Scientist: The target is an ABC transporter C-terminal domain-containing protein from Acidithiobacillus, possibly just one domain of it: MSYKETQELATLPVQIEALEKEQGEIAATLALPETYQNPERLREMQARADTVSTSLTKAYGRWESLEEKAAALAADS

The starting binder is an antibody Fv, numbered sequentially along each chain: VH: QVQLVQSGAEVKKPGASVKVSCKASGYTFKSSHMHWVRQAPGQGLEWIGEFKPLLGKTNYNEKFKSKATMTVDTSTNTAYMELSSLRSEDTAVYYCASDIRLLIPFALDYWGQGTLVTVSS VL: DIQMTQSPSSLSASVGDRVTITCSASSSIIYLYWYQQKPGKAPKLLIYDTSKLQSGVPSRFSGSGSGTDYTFTISSLQPEDIATYYCQQNLALPWTFGQGTKVEIK

Predicted complex (target, then binder):
Amino acid sequence: MSYKETQELATLPVQIEALEKEQGEIAATLALPETYQNPERLREMQARADTVSTSLTKAYGRWESLEEKAAALAADS
Amino acid sequence: QVQLVQSGAEVKKPGASVKVSCKASGYTFKSSHMHWVRQAPGQGLEWIGEFKPLLGKTNYNEKFKSKATMTVDTSTNTAYMELSSLRSEDTAVYYCASDIRLLIPFALDYWGQGTLVTVSS
Amino acid sequence: DIQMTQSPSSLSASVGDRVTITCSASSSIIYLYWYQQKPGKAPKLLIYDTSKLQSGVPSRFSGSGSGTDYTFTISSLQPEDIATYYCQQNLALPWTFGQGTKVEIK
Repeated sequence: MSYKETQELATLPVQIEALEKEQGEIAATLALPETYQNPERLREMQARADTVSTSLTKAYGRWESLEEKAAALAADS
Repeated sequence: QVQLVQSGAEVKKPGASVKVSCKASGYTFKSSHMHWVRQAPGQGLEWIGEFKPLLGKTNYNEKFKSKATMTVDTSTNTAYMELSSLRSEDTAVYYCASDIRLLIPFALDYWGQGTLVTVSS
Repeated sequence: DIQMTQSPSSLSASVGDRVTITCSASSSIIYLYWYQQKPGKAPKLLIYDTSKLQSGVPSRFSGSGSGTDYTFTISSLQPEDIATYYCQQNLALPWTFGQGTKVEIK
């Protein structure tokens, strides 16, 4: 694996943890009356949730791809 | 083929412990979350908790936090759930379930066959 | 905890009938899931993200809703649809299921 790919693999777990923490914060915010009684705030929180969900999907997918590459290279050596 | 194969049925006396296994195959174990769900006879589904193998992190339903201990062995792609201090109300079918496609928010699209744990005097 | 309440608890309908099940959350959620469980079997995911059909699920199944109120519909009930159906939220921990709706053929 390249230096860039090795560095990326090392940082992905930290990125994933941060995104999952943000999901928890969205849930806590949605439980607040000023949020669930306000249509504009609900739409805003939906957009944040969709962005976090998309980023998590990409991060897990990228992590899996790099782990497969690392495993294949180790098997050949 | 994705498979989640659970250990066989168990009959236990009150006060004992049981460890249920769930062996995963056909996908990358570390890149998915493993969940445990229980179903008491004639009742609905209750989420027990999740294990995130990549992060080594667990989240328990508070209801089960003192009852259940979830672990994994990534070398064998096997998840475990130990239930301690068994009581008759712990009699249930216990399922493992996973989302291997990394859909966020995660869906439980693969389930084990279930393990019946019966607790009787 | 976000409590999920399904209605009705059970129903009996004829083959070809339209069946509707509702699911209410105790606070606002974003994504809702529907599972089918046949007797003696593990649950099977039918619908994810409120309205998206899982691969291989017949088009007679559908879902809709937003906020706290969600609906699951079978447009034309078939004999193989005899099952208990569960809604589920995964926005907040703990993940919670509705109590289930048992669907029978009359």

Where does it sit?

Colleague: On a helical face of the target. VH covers target P13, E17 and E20, along with S53, L56, T57, Y60, W63 and E64. VL meets target A27, L30, Q46 and D50. All the structures and effects here are computed predictions, not measurements, and may not reflect real binding. Each variant is compared with the reference, the best design up to that point.

Scientist: Briefly: VH F106Y, in CDR-H3, and predicted binding?

Colleague: Essentially no effect, so the starting design remains the reference. VH F106 rests against target Y60, whereas the tyrosine rests against L56, and VH L54 picks up target P13. Adding a hydroxyl to the ring seems to trade one contact for another of similar worth.

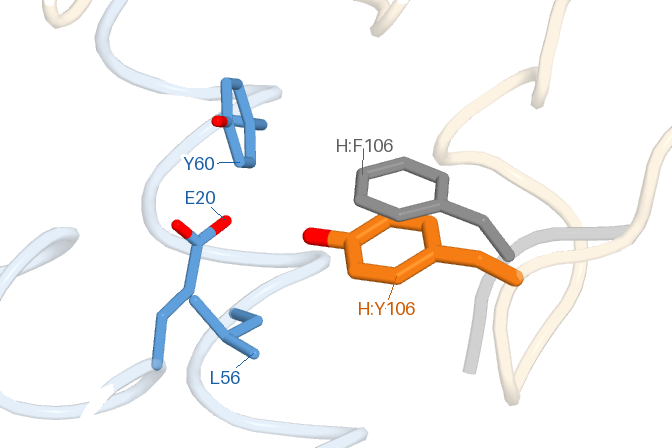
VH F106Y near target E20, L56 and Y60, with the old side chain gray, the new one orange and target residues blue. In every panel, a dashed line is a polar contact in that particular model; the text goes by what most predictions agree on, which may be fewer bonds.

Scientist: How does VH S31E/VL Y31H fare against the reference?

Colleague: Far worse in the prediction, with no reliable placement on the target. In the reference, VH S31 in CDR-H1 lies against target W63 and E64, and VL Y31 in CDR-L1 hydrogen-bonds to target D50. A glutamate might repel E64, and a histidine might fall short of D50, but their effects can't be separated.

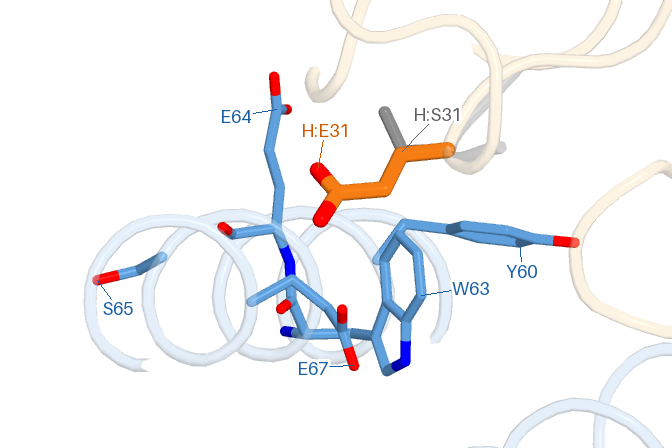
VH S31E, laid onto the earlier pose, with target Y60, W63, E64, S65 and E67.

Scientist: What happens to modelled binding if we go with VH L54Y, in CDR-H2?

Colleague: It gets much weaker. The leucine nestles against target Y60 and W63, while the tyrosine variant has no dependable pose. Aromatic neighbours might seem to invite another ring, but the space probably suits a smaller, branched side chain.

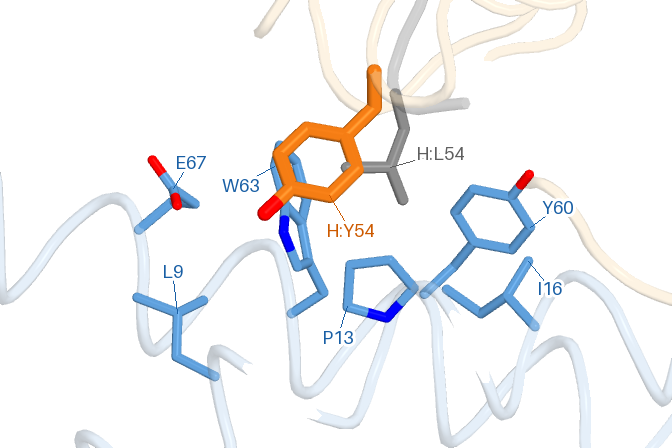
VH L54Y, laid onto the earlier pose, with target L9, P13, I16, Y60, W63 and E67.

Scientist: Say what VH I104G, in CDR-H3, does to the interaction.

Colleague: It tightens the predicted interaction and becomes the reference. The isoleucine touches target S53 and L56 and makes a backbone hydrogen bond to S53; the glycine only grazes T57. VH L54 gains target P13, and VH K52 loses its close packing against E20. VH F106 now lies against S53 and L56, so removing the side chain may let the loop settle with that ring where the isoleucine was.

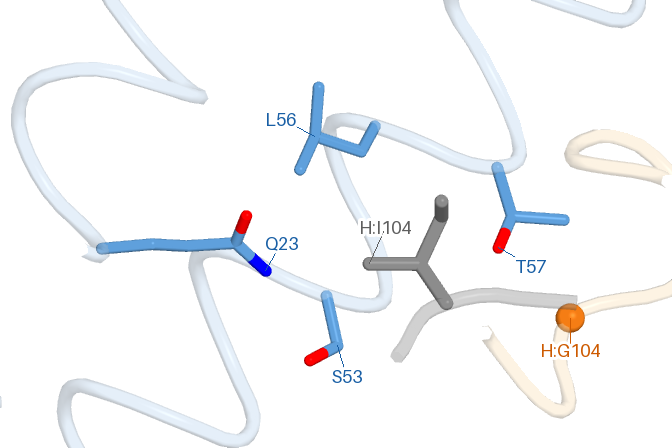
VH I104G with target Q23, S53, L56 and T57.

Scientist: Is VL L91F, in CDR-L3, deleterious to binding?

Colleague: Yes, strongly so in the model. The leucine contacts target A27 and L30. Phenylalanine keeps these and reaches Q23 and A49, but the pose shifts. Although VH L103 gains target T57, VH L54 loses P13, VH L55 loses E17, and VH R101 loses its salt bridge to E20. The larger ring appears to gain local contact by dislodging VH.

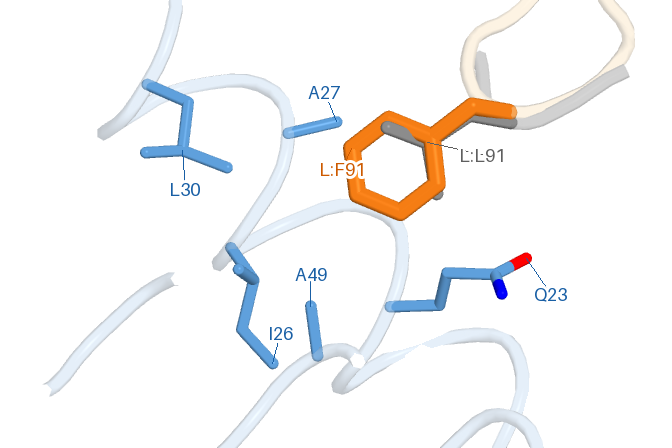
VL L91F, with the old binder laid onto the new pose, near target Q23, I26, A27, L30 and A49.

Scientist: Is VH F106L something I'd regret ordering, binding-wise?

Colleague: Probably; predicted binding gets much worse. The phenylalanine covers target S53 and L56, while leucine merely brushes Q23. Elsewhere, VH K52 settles against target E20, VH L102 gains G61 and VH L54 loses P13. Being hydrophobic is apparently not enough here without the ring's reach and flat face.

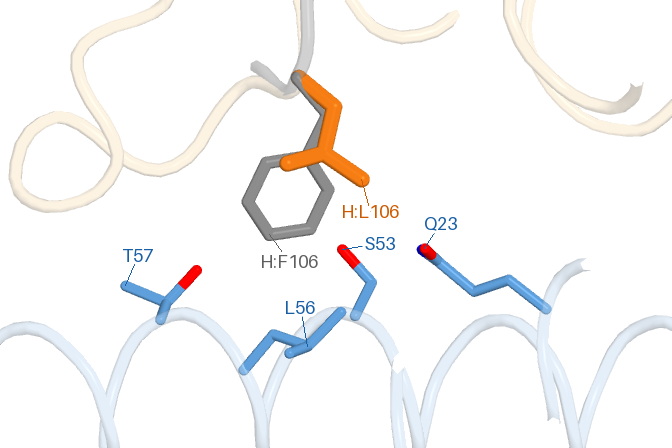
VH F106L with target Q23, S53, L56 and T57.

Scientist: Briefly: VL Y31F and predicted binding?

Colleague: It impairs it. The tyrosine hydrogen-bonds to target D50, while phenylalanine only skims A49, D50 and S53. The two differ by just a hydroxyl, which suggests that this hydrogen bond to the acidic side chain is useful.

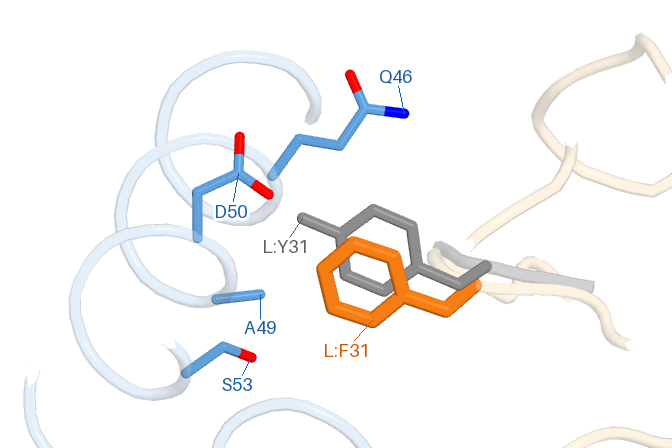
VL Y31F with target Q46, A49, D50 and S53.

Scientist: How does VH F106R compare with the reference?

Colleague: It is predicted to fare far worse. Arginine gives up the ring's contact with target S53 and L56 and hardly reaches Q23. VH R101 also loses its salt bridge to target E20, and VH L102 comes off Y60. A flexible, charged side chain seems a poor cover for L56, and the disturbance extends along CDR-H3.

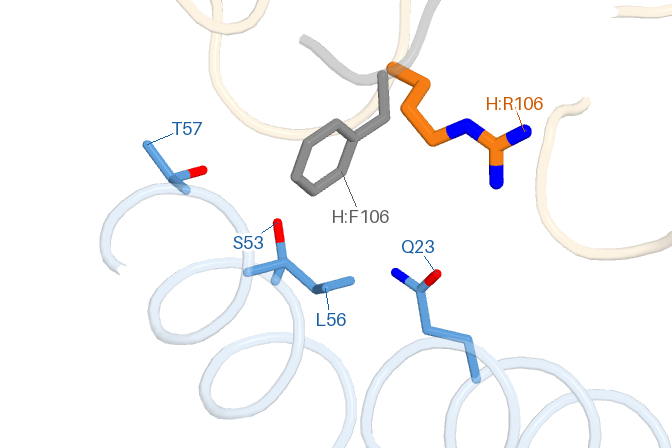
VH F106R with target Q23, S53, L56 and T57.

Scientist: What happens if we go with VH F106W?

Colleague: Modelled binding gets much weaker, and the Fv finds no convincing position on the target. Tryptophan is aromatic too, but its double ring may be too bulky for the spot phenylalanine occupies against target S53 and L56. Without a trustworthy pose, that remains a guess.

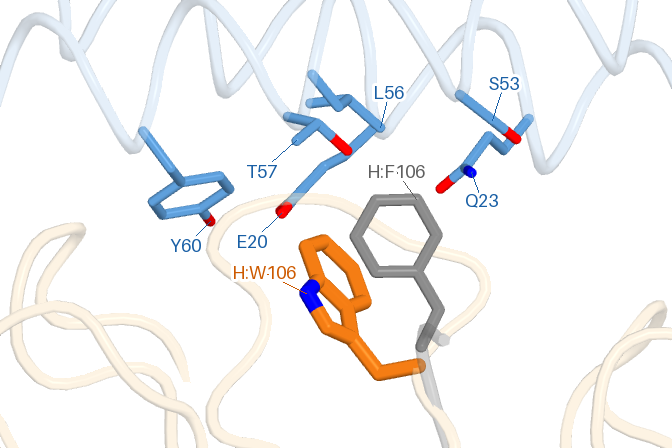
VH F106W, laid onto the earlier pose, with target E20, Q23, S53, L56, T57 and Y60.

Scientist: Say what VH L102I, in CDR-H3, does to the interaction.

Colleague: It tightens it in the prediction, so the reference now carries VH I104G/L102I. Both side chains lie against target Y60 and E64, so the contacts don't explain the gain. Isoleucine branches closer to the backbone, which might steady the loop or improve the fit.

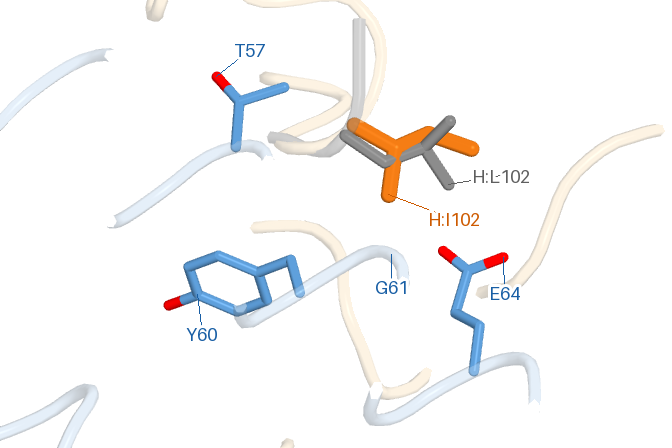
VH L102I with target T57, Y60, G61 and E64.

Scientist: Is VH P53I/P105G, in CDR-H2 and CDR-H3 respectively, deleterious to binding?

Colleague: No, it is predicted to be advantageous, and both changes join the reference. Neither position touches the target consistently, before or after. Proline restricts the backbone, so replacing it may help the neighbouring VH L54 or F106 settle. That is an inference, and neither change can take the credit alone.

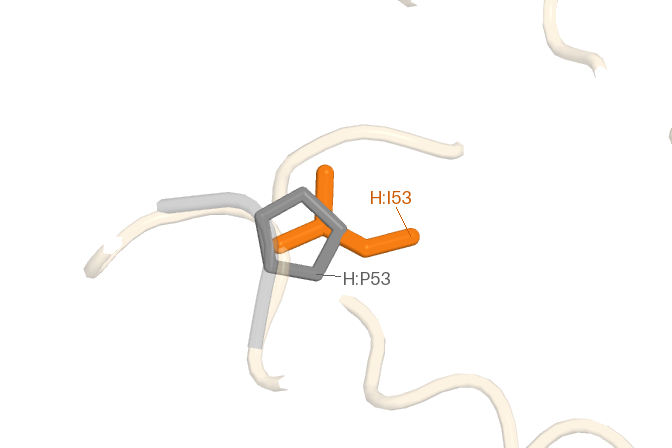
VH P53I, with no target residue close enough to be drawn.

Scientist: Would I regret ordering VL S28R/Y31E, both in CDR-L1?

Colleague: Probably; predicted binding falls sharply and the placement becomes uncertain. In the reference, VL S28 only grazes target L30 and Y36, whereas VL Y31 leans on A49 and hydrogen-bonds to D50, including its backbone. Glutamate removes the ring and brings a negative charge near D50, a plausible cause, though the arginine may contribute.

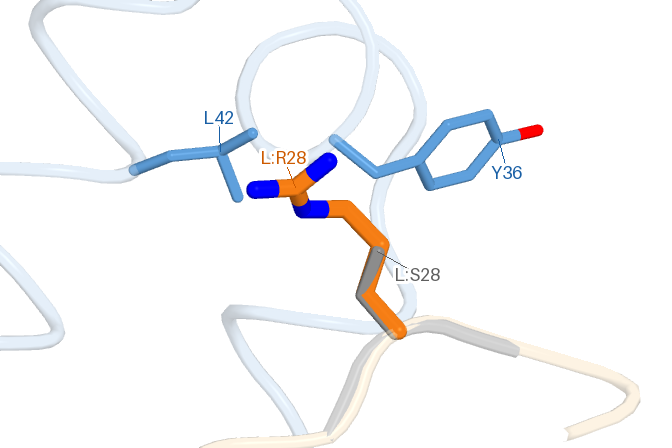
VL S28R, laid onto the earlier pose, with target Y36 and L42.

Scientist: Briefly: VH H33K, in CDR-H1, and modelled binding?

Colleague: It impairs it badly. The histidine hydrogen-bonds to target E20 and Y60. Lysine forms a salt bridge with E20 but drops the bond to Y60; VH I102 also loses target Y60, and VL Y31 loses A49. A compact ring linking both partners seems more valuable than an extra charge pair.

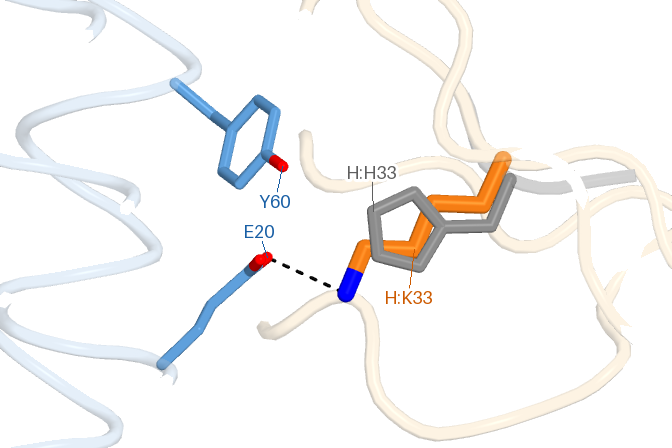
VH H33K with target E20 and Y60.

Scientist: How does VH F106W fare against the current reference, with its altered loops?

Colleague: Worse in the prediction, though the drop is milder than before. This time tryptophan has a defined position against target Q23 and L56, but lacks phenylalanine's contact with S53. The altered loops may accommodate its bulk better, while still suiting the smaller ring best.

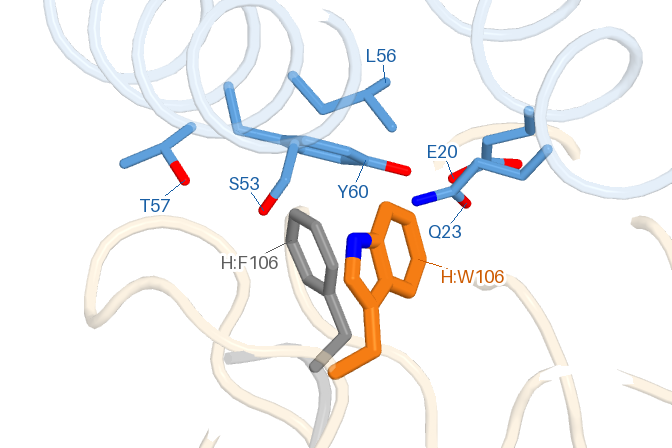
VH F106W with target E20, Q23, S53, L56, T57 and Y60.

Scientist: What happens if we go with VH H33R/K52R, in CDR-H1 and CDR-H2?

Colleague: Predicted binding gets much weaker. Both arginines form salt bridges with target E20, which VH K52 already does in the reference, and the histidine's bond to Y60 disappears. VH R101 loses its own bridge to E20, VH I102 loses target Y60, and VH S31 loses its packing against E64. The arginines may crowd one glutamate. Their effects aren't separable, but the losses at Y60 echo VH H33K.

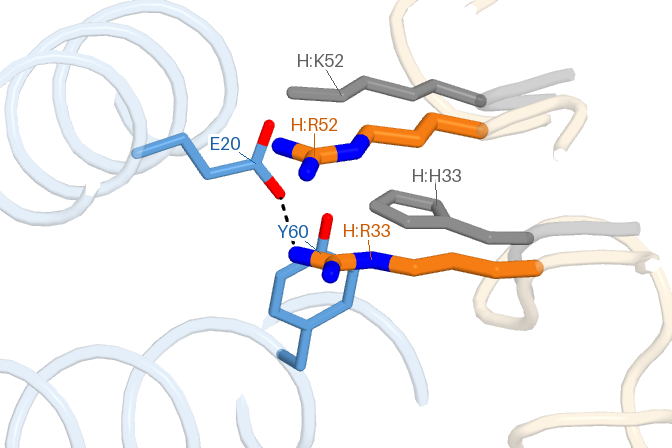
VH H33R/K52R with target E20 and Y60.

Scientist: Say what VH L54Y/VL Y31I does to the interaction.

Colleague: It greatly loosens the modelled interaction, leaving no credible pose. VH L54 normally fits against target Y60 and W63, and VL Y31 engages target A49 and D50. Isoleucine has no hydroxyl to offer D50, and VH L54Y was damaging by itself earlier, so either change could be responsible.

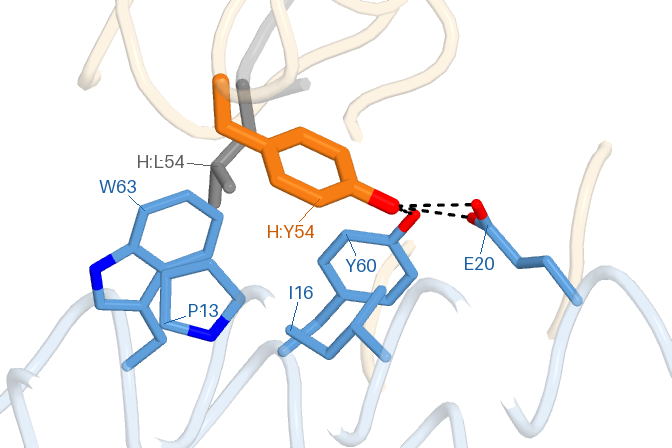
VH L54Y with target P13, I16, E20, Y60 and W63.

Scientist: Is VH F106L deleterious on the current reference?

Colleague: Yes, severely, according to the prediction. Leucine makes no lasting target contact in place of the ring's hold on S53 and L56. VH K52 packs closer to target E20, but VH I102 loses Y60 and E64. The ring may therefore help position the rest of CDR-H3.

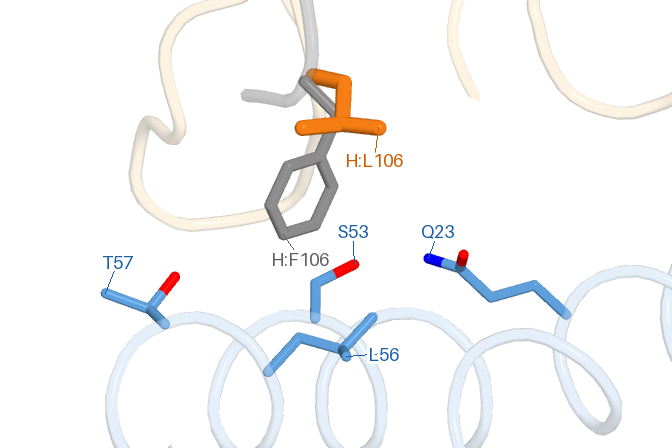
VH F106L with target Q23, S53, L56 and T57.

Scientist: Is VH K52S/F106D something I'd regret ordering?

Colleague: Probably; expected binding is far worse, and the pose is unreliable. Serine cannot replace the lysine's salt bridge to target E20, and aspartate puts a small, charged group where the ring covered S53 and L56. Both plausibly hurt, in unknown proportions.

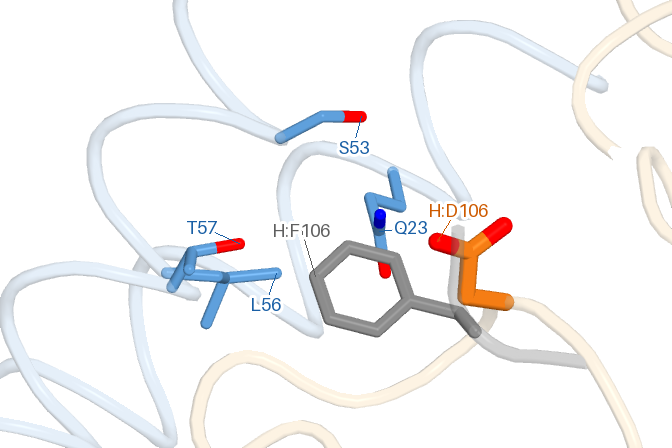
VH F106D, laid onto the earlier pose, with target Q23, S53, L56 and T57.

Scientist: Which design comes out best overall?

Colleague: The one carrying VH P53I/L102I/I104G/P105G, with VL unchanged. It is predicted to bind far better than the start, with a confidently modelled interface. Its sequence is: VH: QVQLVQSGAEVKKPGASVKVSCKASGYTFKSSHMHWVRQAPGQGLEWIGEFKILLGKTNYNEKFKSKATMTVDTSTNTAYMELSSLRSEDTAVYYCASDIRILGGFALDYWGQGTLVTVSS VL: DIQMTQSPSSLSASVGDRVTITCSASSSIIYLYWYQQKPGKAPKLLIYDTSKLQSGVPSRFSGSGSGTDYTFTISSLQPEDIATYYCQQNLALPWTFGQGTKVEIK

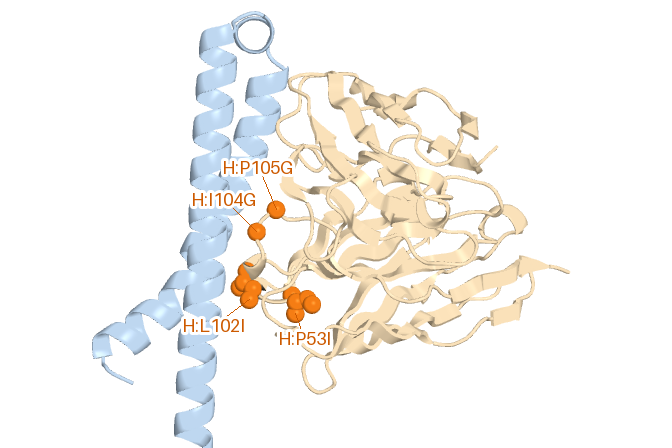
The whole final complex, with the target pale blue, the binder pale orange and side chains that differ from the start as orange spheres.

Scientist: So what does this target want from a binder?

Colleague: The predictions favor compact hydrophobic side chains around target Y60 and W63: leucine at VH 54 and isoleucine at VH 102. They favor phenylalanine at VH 106 over target S53 and L56; tyrosine ties with it, but is tried only on the starting design. At the VL end, they favor leucine at 91 against target A27 and L30, and tyrosine at 31 with its hydroxyl available for D50.

Among the polar contacts, VH H33 links target E20 and Y60, while VH K52 and R101 pair with E20. VH K57 pairs with target E17, and VH T28 and S31 hydrogen-bond to E64, though none of these is tested alone.

The predicted gains come from adjusting the loops around these contacts: glycine at VH 104, isoleucine at VH 102, and the joint replacement of the prolines at VH 53 and 105. The predictions argue against larger rings at VH 54 and VL 91, against tryptophan or non-aromatic residues at VH 106, and against trading VH H33 for more positive charge at E20. More tentatively, they disfavor acidic side chains facing target D50 or E64.